Interviewer: The target is diaminopimelate epimerase from Pseudomonadota.

Its sequence: MKLKFSKMHGLGNDFMVIDGVRQTVSLTPEQIRLLGNRQLGIGFDQLLLVEPAREAGHDFRYRIFNNDGGEVEQCGNGARCFAKFVRDQGLTGKSRIEVETRAA

The starting nanobody, numbered sequentially along the chain: QVQLVESGGGLVQAGDSLRLSCAASGLNSDNSIMGWFRQAPGREREFVASIFEALGVTYGTDSVKGRFAISRDNAKNTMYLQMNSLKPEDTAVYYCAAAQVTRSGRPRRYWGQGTQVTVSS

In silico complex, binder last:
């Protein structure tokens, strides 16, 4: 399988953004650490995985991983990159997008 | 033990193509990245391209975009760099590199010995 992604920037951070709507994505923490390595990998502060929403009334959700492989809750710069990615990739025609986030 | 051995360098003319190979041993193909760096005389070693074959991910520097293509054959445990439309500015020693996660969970980086590419005008 060939993993498609976008490299994006927002407010001094960089992101690897993955469309998990049109492709099936499963990454281990070790794979995320390798991808986030700035010398040989893609290099990023965070990886953003866009997924279909699980709850009715929401269009999408996103999952955020630090370059150490750990999943974290919402990041403000991540939300901006996520919204741009969703529109740029044509995942929605809506002008306003309802987003589900990871529950605490 | 990880060992990386480059081959395929040589002297070519501007506009020519050349294919570099890197034979690897001791790498876990599922949890390793391989890539190429180059160093021209008097310059710092610079990133060229990398591949995480298990995920089908490739990444390359802008100066070689559209001219160089990286690939990996896991059955042969060999990485390739196809270099097309070579320019004199591509003259350098090309190094194979790899990273994989050790038992400690941290990536470790490995280097080959380098192969010379010379592009005459």
């Amino acid at each position: 399988m060939k993993l498609k992604f976008s490299k994006m920037h927002g407010l001094g951070n960089d992101f690897m953004v993955i469309d998990g709507v049109r492709q099936t994505v499963s990454l281990t923490p070790e794979q995320i650490r390798l991808l986030g390595n700035r010398q040989l990998g893609i290099g990023f502060d965070q990886l953003l995985l866009v997924e279909p929403a699980r709850e009715a009334g929401h269009d999408f959700r996103y999952r955020i991983f630090n370059n150490d492989g750990g999943e974290v809750e919402q990041c403000g710069n991540g939300a901006r990159c996520f919204a741009k990615f969703v529109r740029d990739q044509g995942l929605t025609g809506k002008s306003r997008i309802e987003v589900e986030t990871r529950a605490a | 033990q990880v060992q990386l051995v480059e081959s395929g360098g040589g002297l070519v003319q501007a506009g020519d193509s050349l294919r570099l190979s890197c034979a690897a041993s001791g790498l876990n193909s599922d949890n390793s990245i391989m890539g190429w760096f180059r160093q021209a005389p008097g310059r710092e070693r610079e990133f060229v391209a990398s591949i995480f074959e298990a995920l089908g991910v490739t990444y390359g520097t802008d100066s070689v975009k559209g001219r160089f293509a990286i690939s990996r054959d896991n059955a042969k445990n060999t990485m390739y760099l196809q270099m097309n439309s070579l320019k004199p500015e591509d003259t350098a020693v090309y190094y194979c590199a790899a990273a994989q996660v050790t038992r400690s969970g941290r990536p470790r980086r490995y280097w080959g010995q380098g192969t010379q590419v010379t592009v005459s005008s």

All structures and binding effects here come from computation, not measurement.

What does the nanobody edit Leu55→Phe do in CDR2?

Designer: Predicted affinity falls sharply. Leu55 rests against target Leu27, Gln31 and Leu35 and forms a backbone hydrogen bond with target Leu3. With phenylalanine, no reliable binding arrangement emerges, perhaps because the ring is too bulky. The starting design remains the reference, the best so far, on which each step builds.

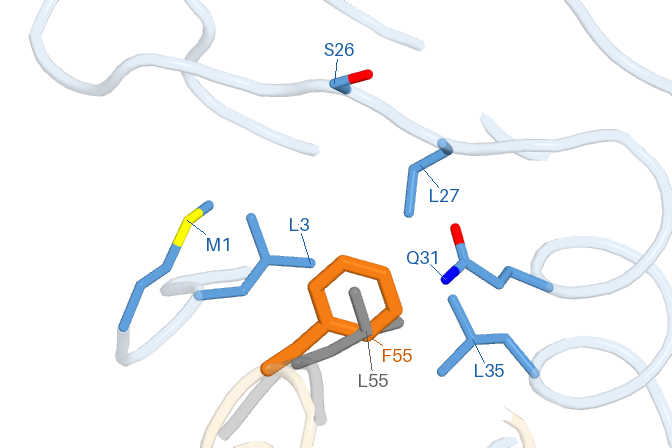
Leu55→Phe near target Leu3, Leu27, Gln31 and Leu35, with the old side chain gray, the new one orange and target residues blue. Each close-up shows one of several predicted models, with close polar atoms joined by dashes; the text counts only contacts that most of the models share.

Interviewer: And Pro107→Glu in CDR3?

Designer: It is predicted to improve binding. Glutamate keeps proline's contact with target Leu34 and adds a hydrogen bond to target Asn37, which proline's side chain cannot offer. Framework Phe37 also gains contact with target Gln39. This becomes the reference.

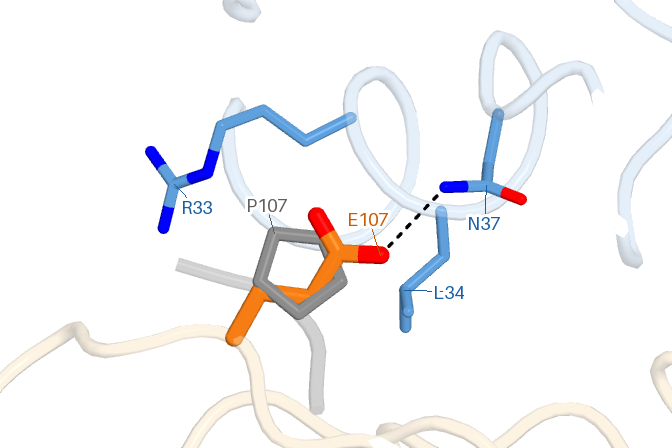
Pro107→Glu with target Arg33, Leu34 and Asn37.

Interviewer: What about Phe52→Leu in CDR2, with Val101→Ile and Arg109→His in CDR3?

Designer: Predicted affinity rises, and all three carry forward. Leu52 keeps target Leu35 but gives up Gln31 and Leu34. The longer Ile101 reaches target Arg33 as well as Glu30 and Leu34, while position 109 switches its hydrogen bond from target Gln39 to Asn37. No single edit can take the credit.

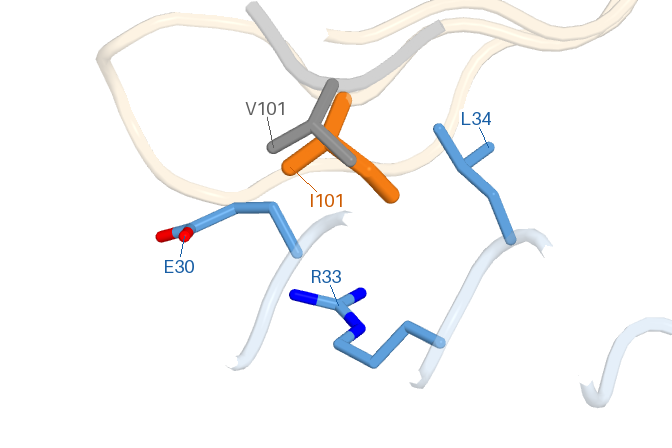
Val101→Ile with target Glu30, Arg33 and Leu34.

Interviewer: How does Gln100→Val in CDR3 fare?

Designer: Predicted affinity is about level, so the reference stays. Either side chain only grazes target Leu34, which probably explains the indifference.

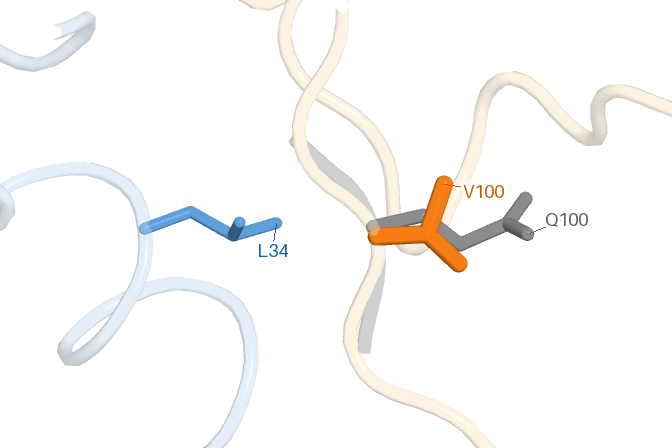
Gln100→Val beside target Leu34.

Interviewer: Suppose Gly56→Ile and Val57→Tyr in CDR2 join Ile101→Asn in CDR3?

Designer: That is predicted to impair binding severely, and is dropped. In the reference, Gly56 bonds to the backbone of target Met1, Val57 contacts target Leu3, Leu35 and Ile42, and Ile101 lies along the target helix. The variant has no dependable modelled placement. Crowding in CDR2 or lost nonpolar contact at 101 could be responsible.

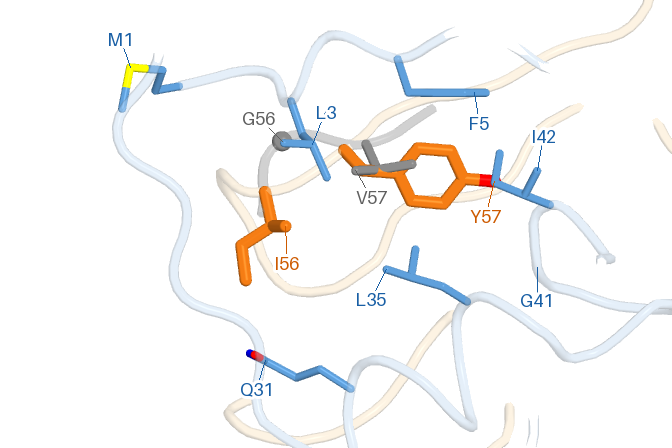
Val57→Tyr and Gly56→Ile with target Met1, Leu3, Leu35 and Ile42.

Interviewer: What happens with Leu52→Lys in CDR2?

Designer: Predicted affinity falls steeply, so leucine stays. Lysine still touches target Leu35, but binder Phe47 and Ser50 lose their packing against target Leu40. A charge is probably unwelcome on this hydrophobic patch.

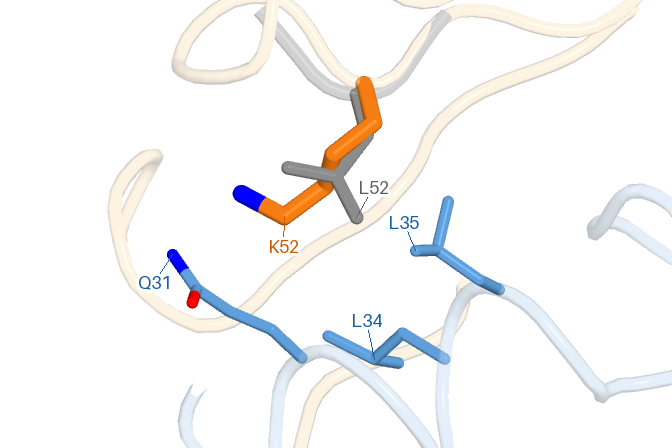
Leu52→Lys with target Gln31, Leu34 and Leu35.

Interviewer: And Gly105→Arg, Glu107→Asp and His109→Pro, all in CDR3?

Designer: Together they are predicted to impair binding, and the reference holds. Position 105 loses its backbone hydrogen bond to target Arg33, and both 107 and 109 lose theirs to target Asn37. Pro109 touches target Gln39 instead, and binder Phe47 leaves target Leu40. Aspartate may be too short to reach, though this step cannot separate the causes.

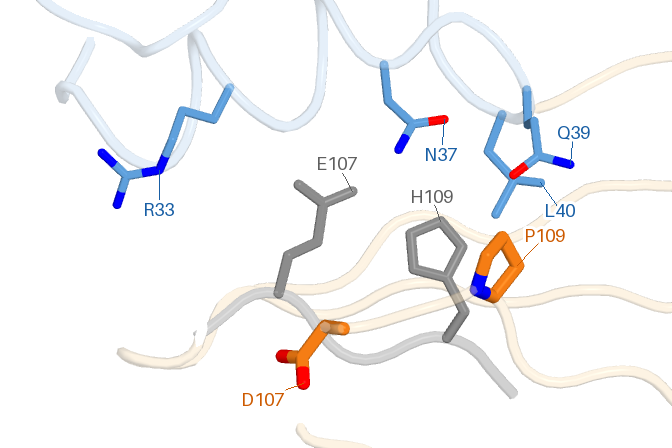
His109→Pro and Glu107→Asp with target Arg33, Asn37 and Gln39.

Interviewer: What does Gly105→Lys do alone in that loop?

Designer: Predicted affinity hardly moves. Lysine keeps the backbone bond to target Arg33 and adds a salt bridge with target Glu30, whose benefit may be offset by the cost of shedding water. Glycine stays.

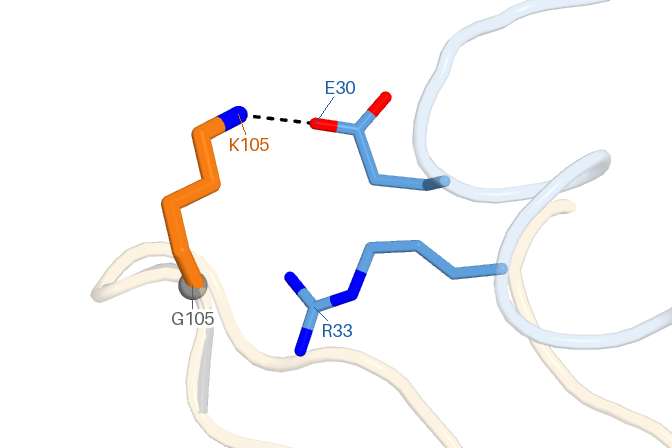
Gly105→Lys with target Glu30 and Arg33.

Interviewer: How about Leu55→Ile, Val57→Ala and Tyr59→Asn in CDR2?

Designer: Predicted binding is much the same, and none is kept. Ile55 retains target Leu27 and Leu35 but loses Leu3 and Gln31, and the small Ala57 holds only target Leu3. In possible compensation, Asn59 and Gly56 gain hydrogen bonds to the target backbone at Gly41 and Leu3 respectively, and binder Leu52 reaches target Gln31.

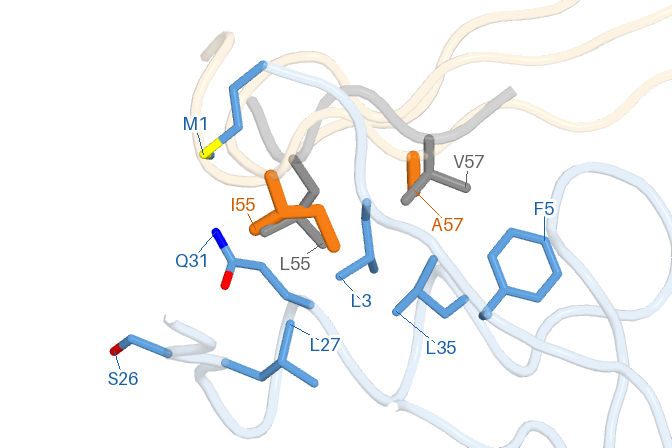
Leu55→Ile and Val57→Ala with target Leu3, Leu27 and Leu35.

Interviewer: And Ala99→Asp in CDR3?

Designer: It leaves predicted affinity essentially unchanged. Alanine only skims target Leu34 and Leu40. Aspartate sits against Leu40, but binder Leu55 loses target Leu35, possibly an even trade. The reference keeps alanine.

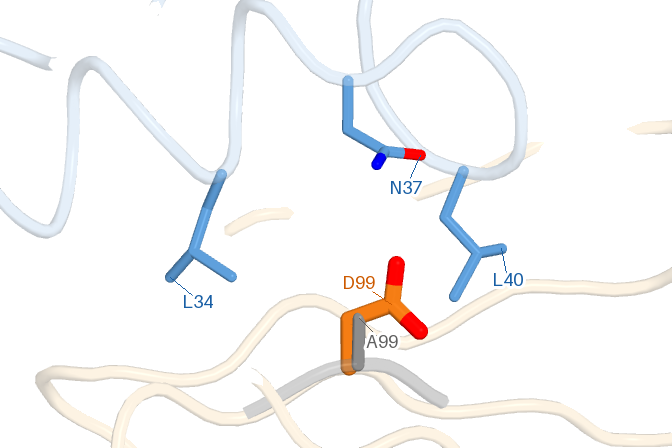
Ala99→Asp with target Leu34, Asn37 and Leu40.

Interviewer: What comes of Ile33→Val in CDR1, with Ala99→Leu and His109→Thr in CDR3?

Designer: No real change in binding is predicted, so the reference stands. Val33 keeps target Leu34 and Leu40, the larger Leu99 contacts both plus Asn37, and binder Glu107 gains a salt bridge with target Arg33. However, Thr109 lacks the hydrogen bond to target Asn37, and binder Phe47 loses target Leu40. Gains and losses may cancel.

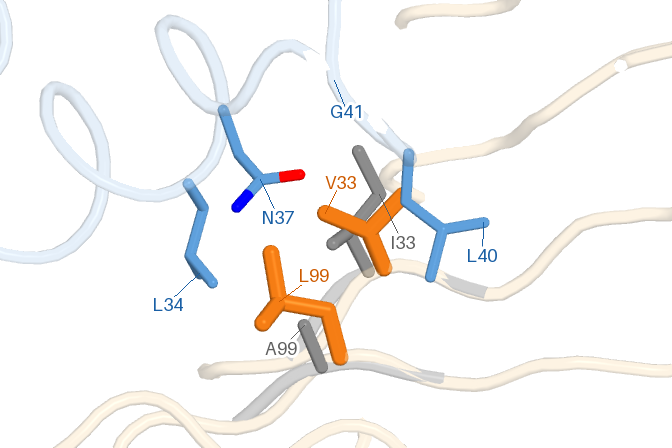
Ile33→Val and Ala99→Leu with target Leu34, Asn37 and Leu40.

Interviewer: What about Asp30→Tyr in CDR1?

Designer: Predicted affinity holds steady, and aspartate stays. It brushes target Gln31, while tyrosine brushes that residue and Thr28, suggesting a peripheral position.

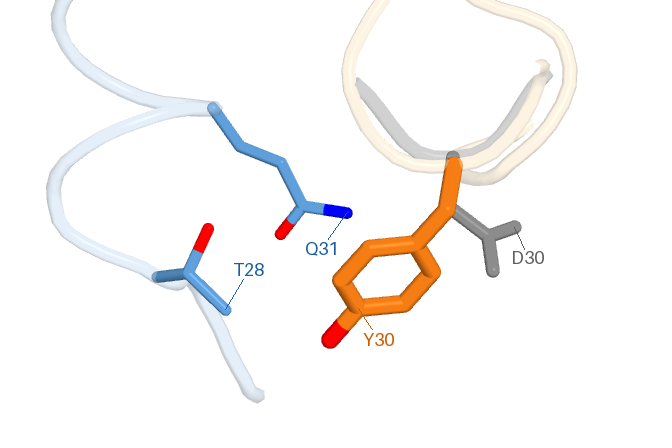
Asp30→Tyr with target Thr28 and Gln31.

Interviewer: And His109→Gln in CDR3?

Designer: The edit is predicted to be roughly neutral and is not kept. Glutamine hydrogen bonds to target Gln39 instead of Asn37 and leans on target Leu40, apparently a comparable arrangement.

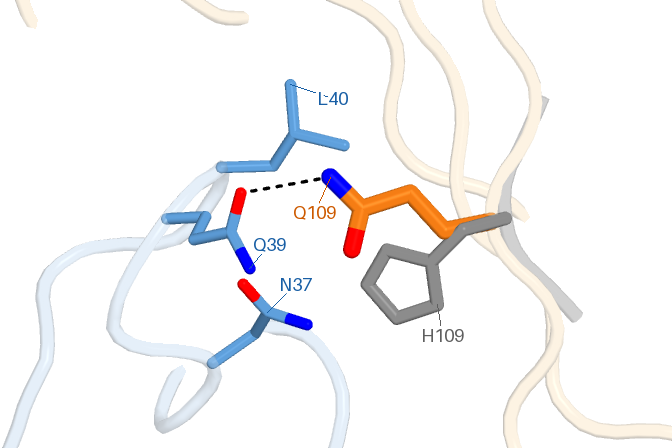
His109→Gln with target Asn37, Gln39 and Leu40.

Interviewer: How do Ser50→Thr, Ala54→Val, Gly56→Leu and Tyr59→Ile fare in CDR2?

Designer: Predicted affinity falls a long way, and all are discarded. Positions 50 and 59 keep their contacts, Val54 meets target Gln31, and binder His109 gains a bond to target Gln39. But Leu56 loses the backbone bond to target Met1, binder Val57 loses target Ile42, and binder Phe47 and Ala97 lose target Leu40. Glycine may permit a backbone shape that larger residues resist, although neither step replacing Gly56 isolates it.

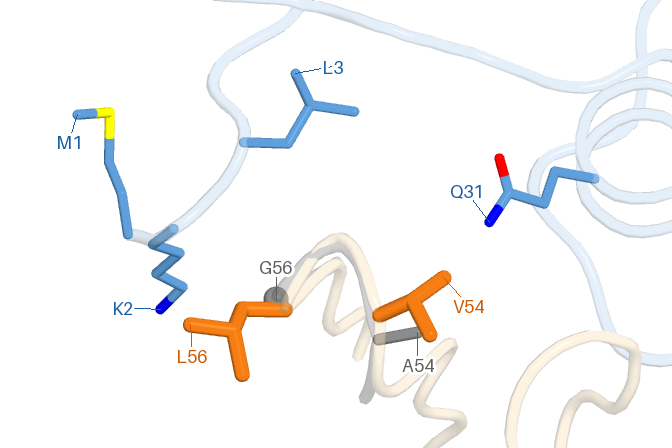
Gly56→Leu and Ala54→Val with target Met1, Leu3 and Gln31.

Interviewer: What does Leu52→Thr do in CDR2?

Designer: It is predicted to impair binding greatly, so leucine remains. The shorter, more polar threonine scarcely reaches target Leu35, and binder Ser50 loses its packing against target Leu40. Together with the lysine result, this suggests position 52 needs both reach and hydrophobicity.

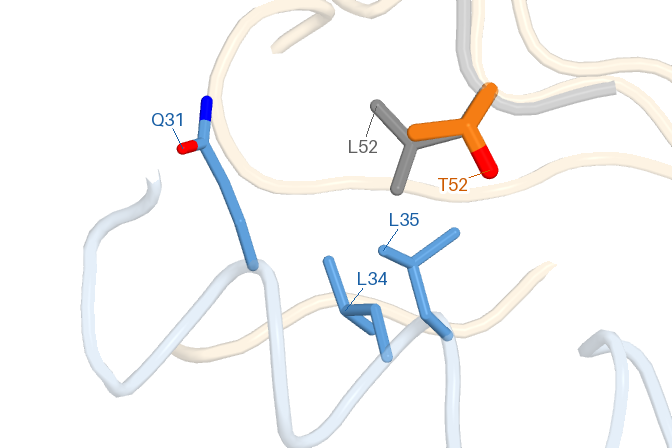
Leu52→Thr with target Gln31, Leu34 and Leu35.

Interviewer: And Gly35→Tyr in CDR1?

Designer: Predicted affinity falls heavily, and glycine stays. Tyrosine presses on target Leu40, which glycine hardly meets, and binder Phe47 and Tyr59 gain target Gly41. Yet binder Phe37 loses target Gln39 and Leu40, and binder Ser50 no longer nestles against that leucine. The ring probably displaces it from its seat.

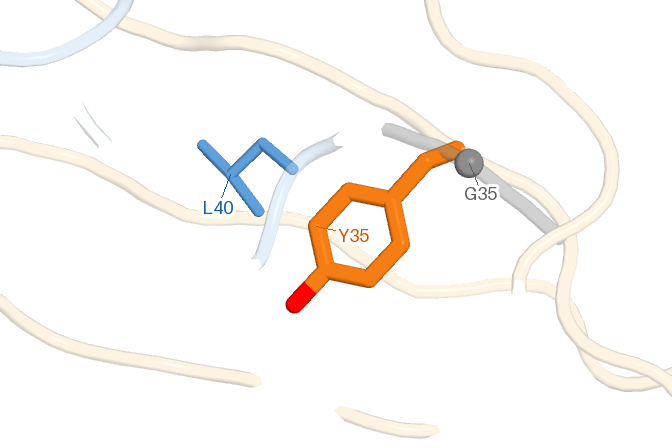
Gly35→Tyr beside target Leu40.

Interviewer: What about Ile33→Met in CDR1, with Ala99→Leu, Gln100→Arg and His109→Met in CDR3?

Designer: Predicted affinity rises, making this the reference. Met33 adds target Gly41 to Leu34 and Leu40, and Leu99 contacts target Leu34, Asn37 and Leu40. Met109 trades the bond to target Asn37 for packing against Gln39 and Leu40, while Arg100 stays marginal. Binder Glu107 gains a salt bridge with target Arg33, and binder Phe37 loses target Gln39. Fuller nonpolar enclosure of target Leu40 may explain the gain, but Leu99 and the salt bridge also appear in a neutral step, so credit belongs to the combination.

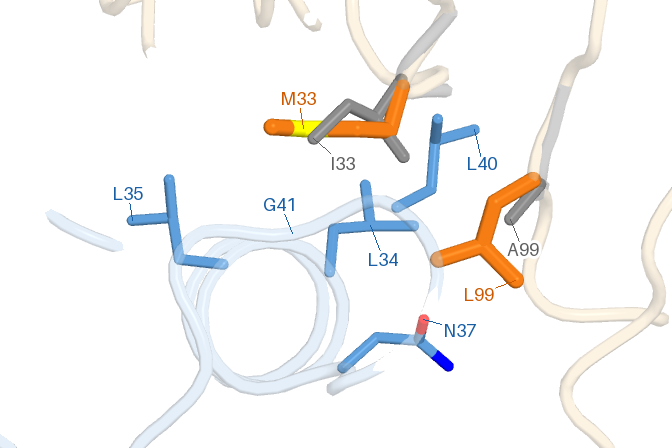
Ile33→Met and Ala99→Leu with target Leu34, Asn37, Leu40 and Gly41.

Interviewer: Which design is best overall?

Designer: This reference, whose predicted binding is far better than the start's, with moderate confidence in the modelled interface. It carries Ile33→Met, Phe52→Leu, Ala99→Leu, Gln100→Arg, Val101→Ile, Pro107→Glu and Arg109→Met.

Its sequence: QVQLVESGGGLVQAGDSLRLSCAASGLNSDNSMMGWFRQAPGREREFVASILEALGVTYGTDSVKGRFAISRDNAKNTMYLQMNSLKPEDTAVYYCAALRITRSGRERMYWGQGTQVTVSS

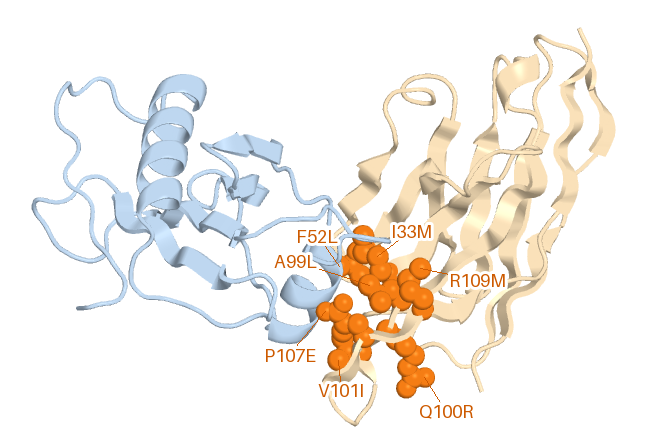
The whole final complex, target pale blue and binder pale orange, with side chains that differ from the start as orange spheres.

Interviewer: What does this target want from a binder?

Designer: The predictions favor a largely hydrophobic cradle for target loop residue Leu40, built from binder Met33, Phe37, Phe47, Ala97, Leu99 and Met109, with Ser50 bonding to its backbone and Gly35 leaving room. Against the target helix, they favor sizeable nonpolar side chains at binder positions 52 and 101, covering target Leu35 and Leu34. Glutamate at binder position 107 suits target Arg33 and Asn37. Near the target's N-terminus, they favor aliphatic residues at binder positions 55 and 57, probably with glycine between them.

On the binder, they argue against aromatic bulk at 35 or 55, and against charged or short polar residues at 52. Edits at peripheral positions 30 and 100, or an extra salt bridge from 105, bring little predicted benefit on their own.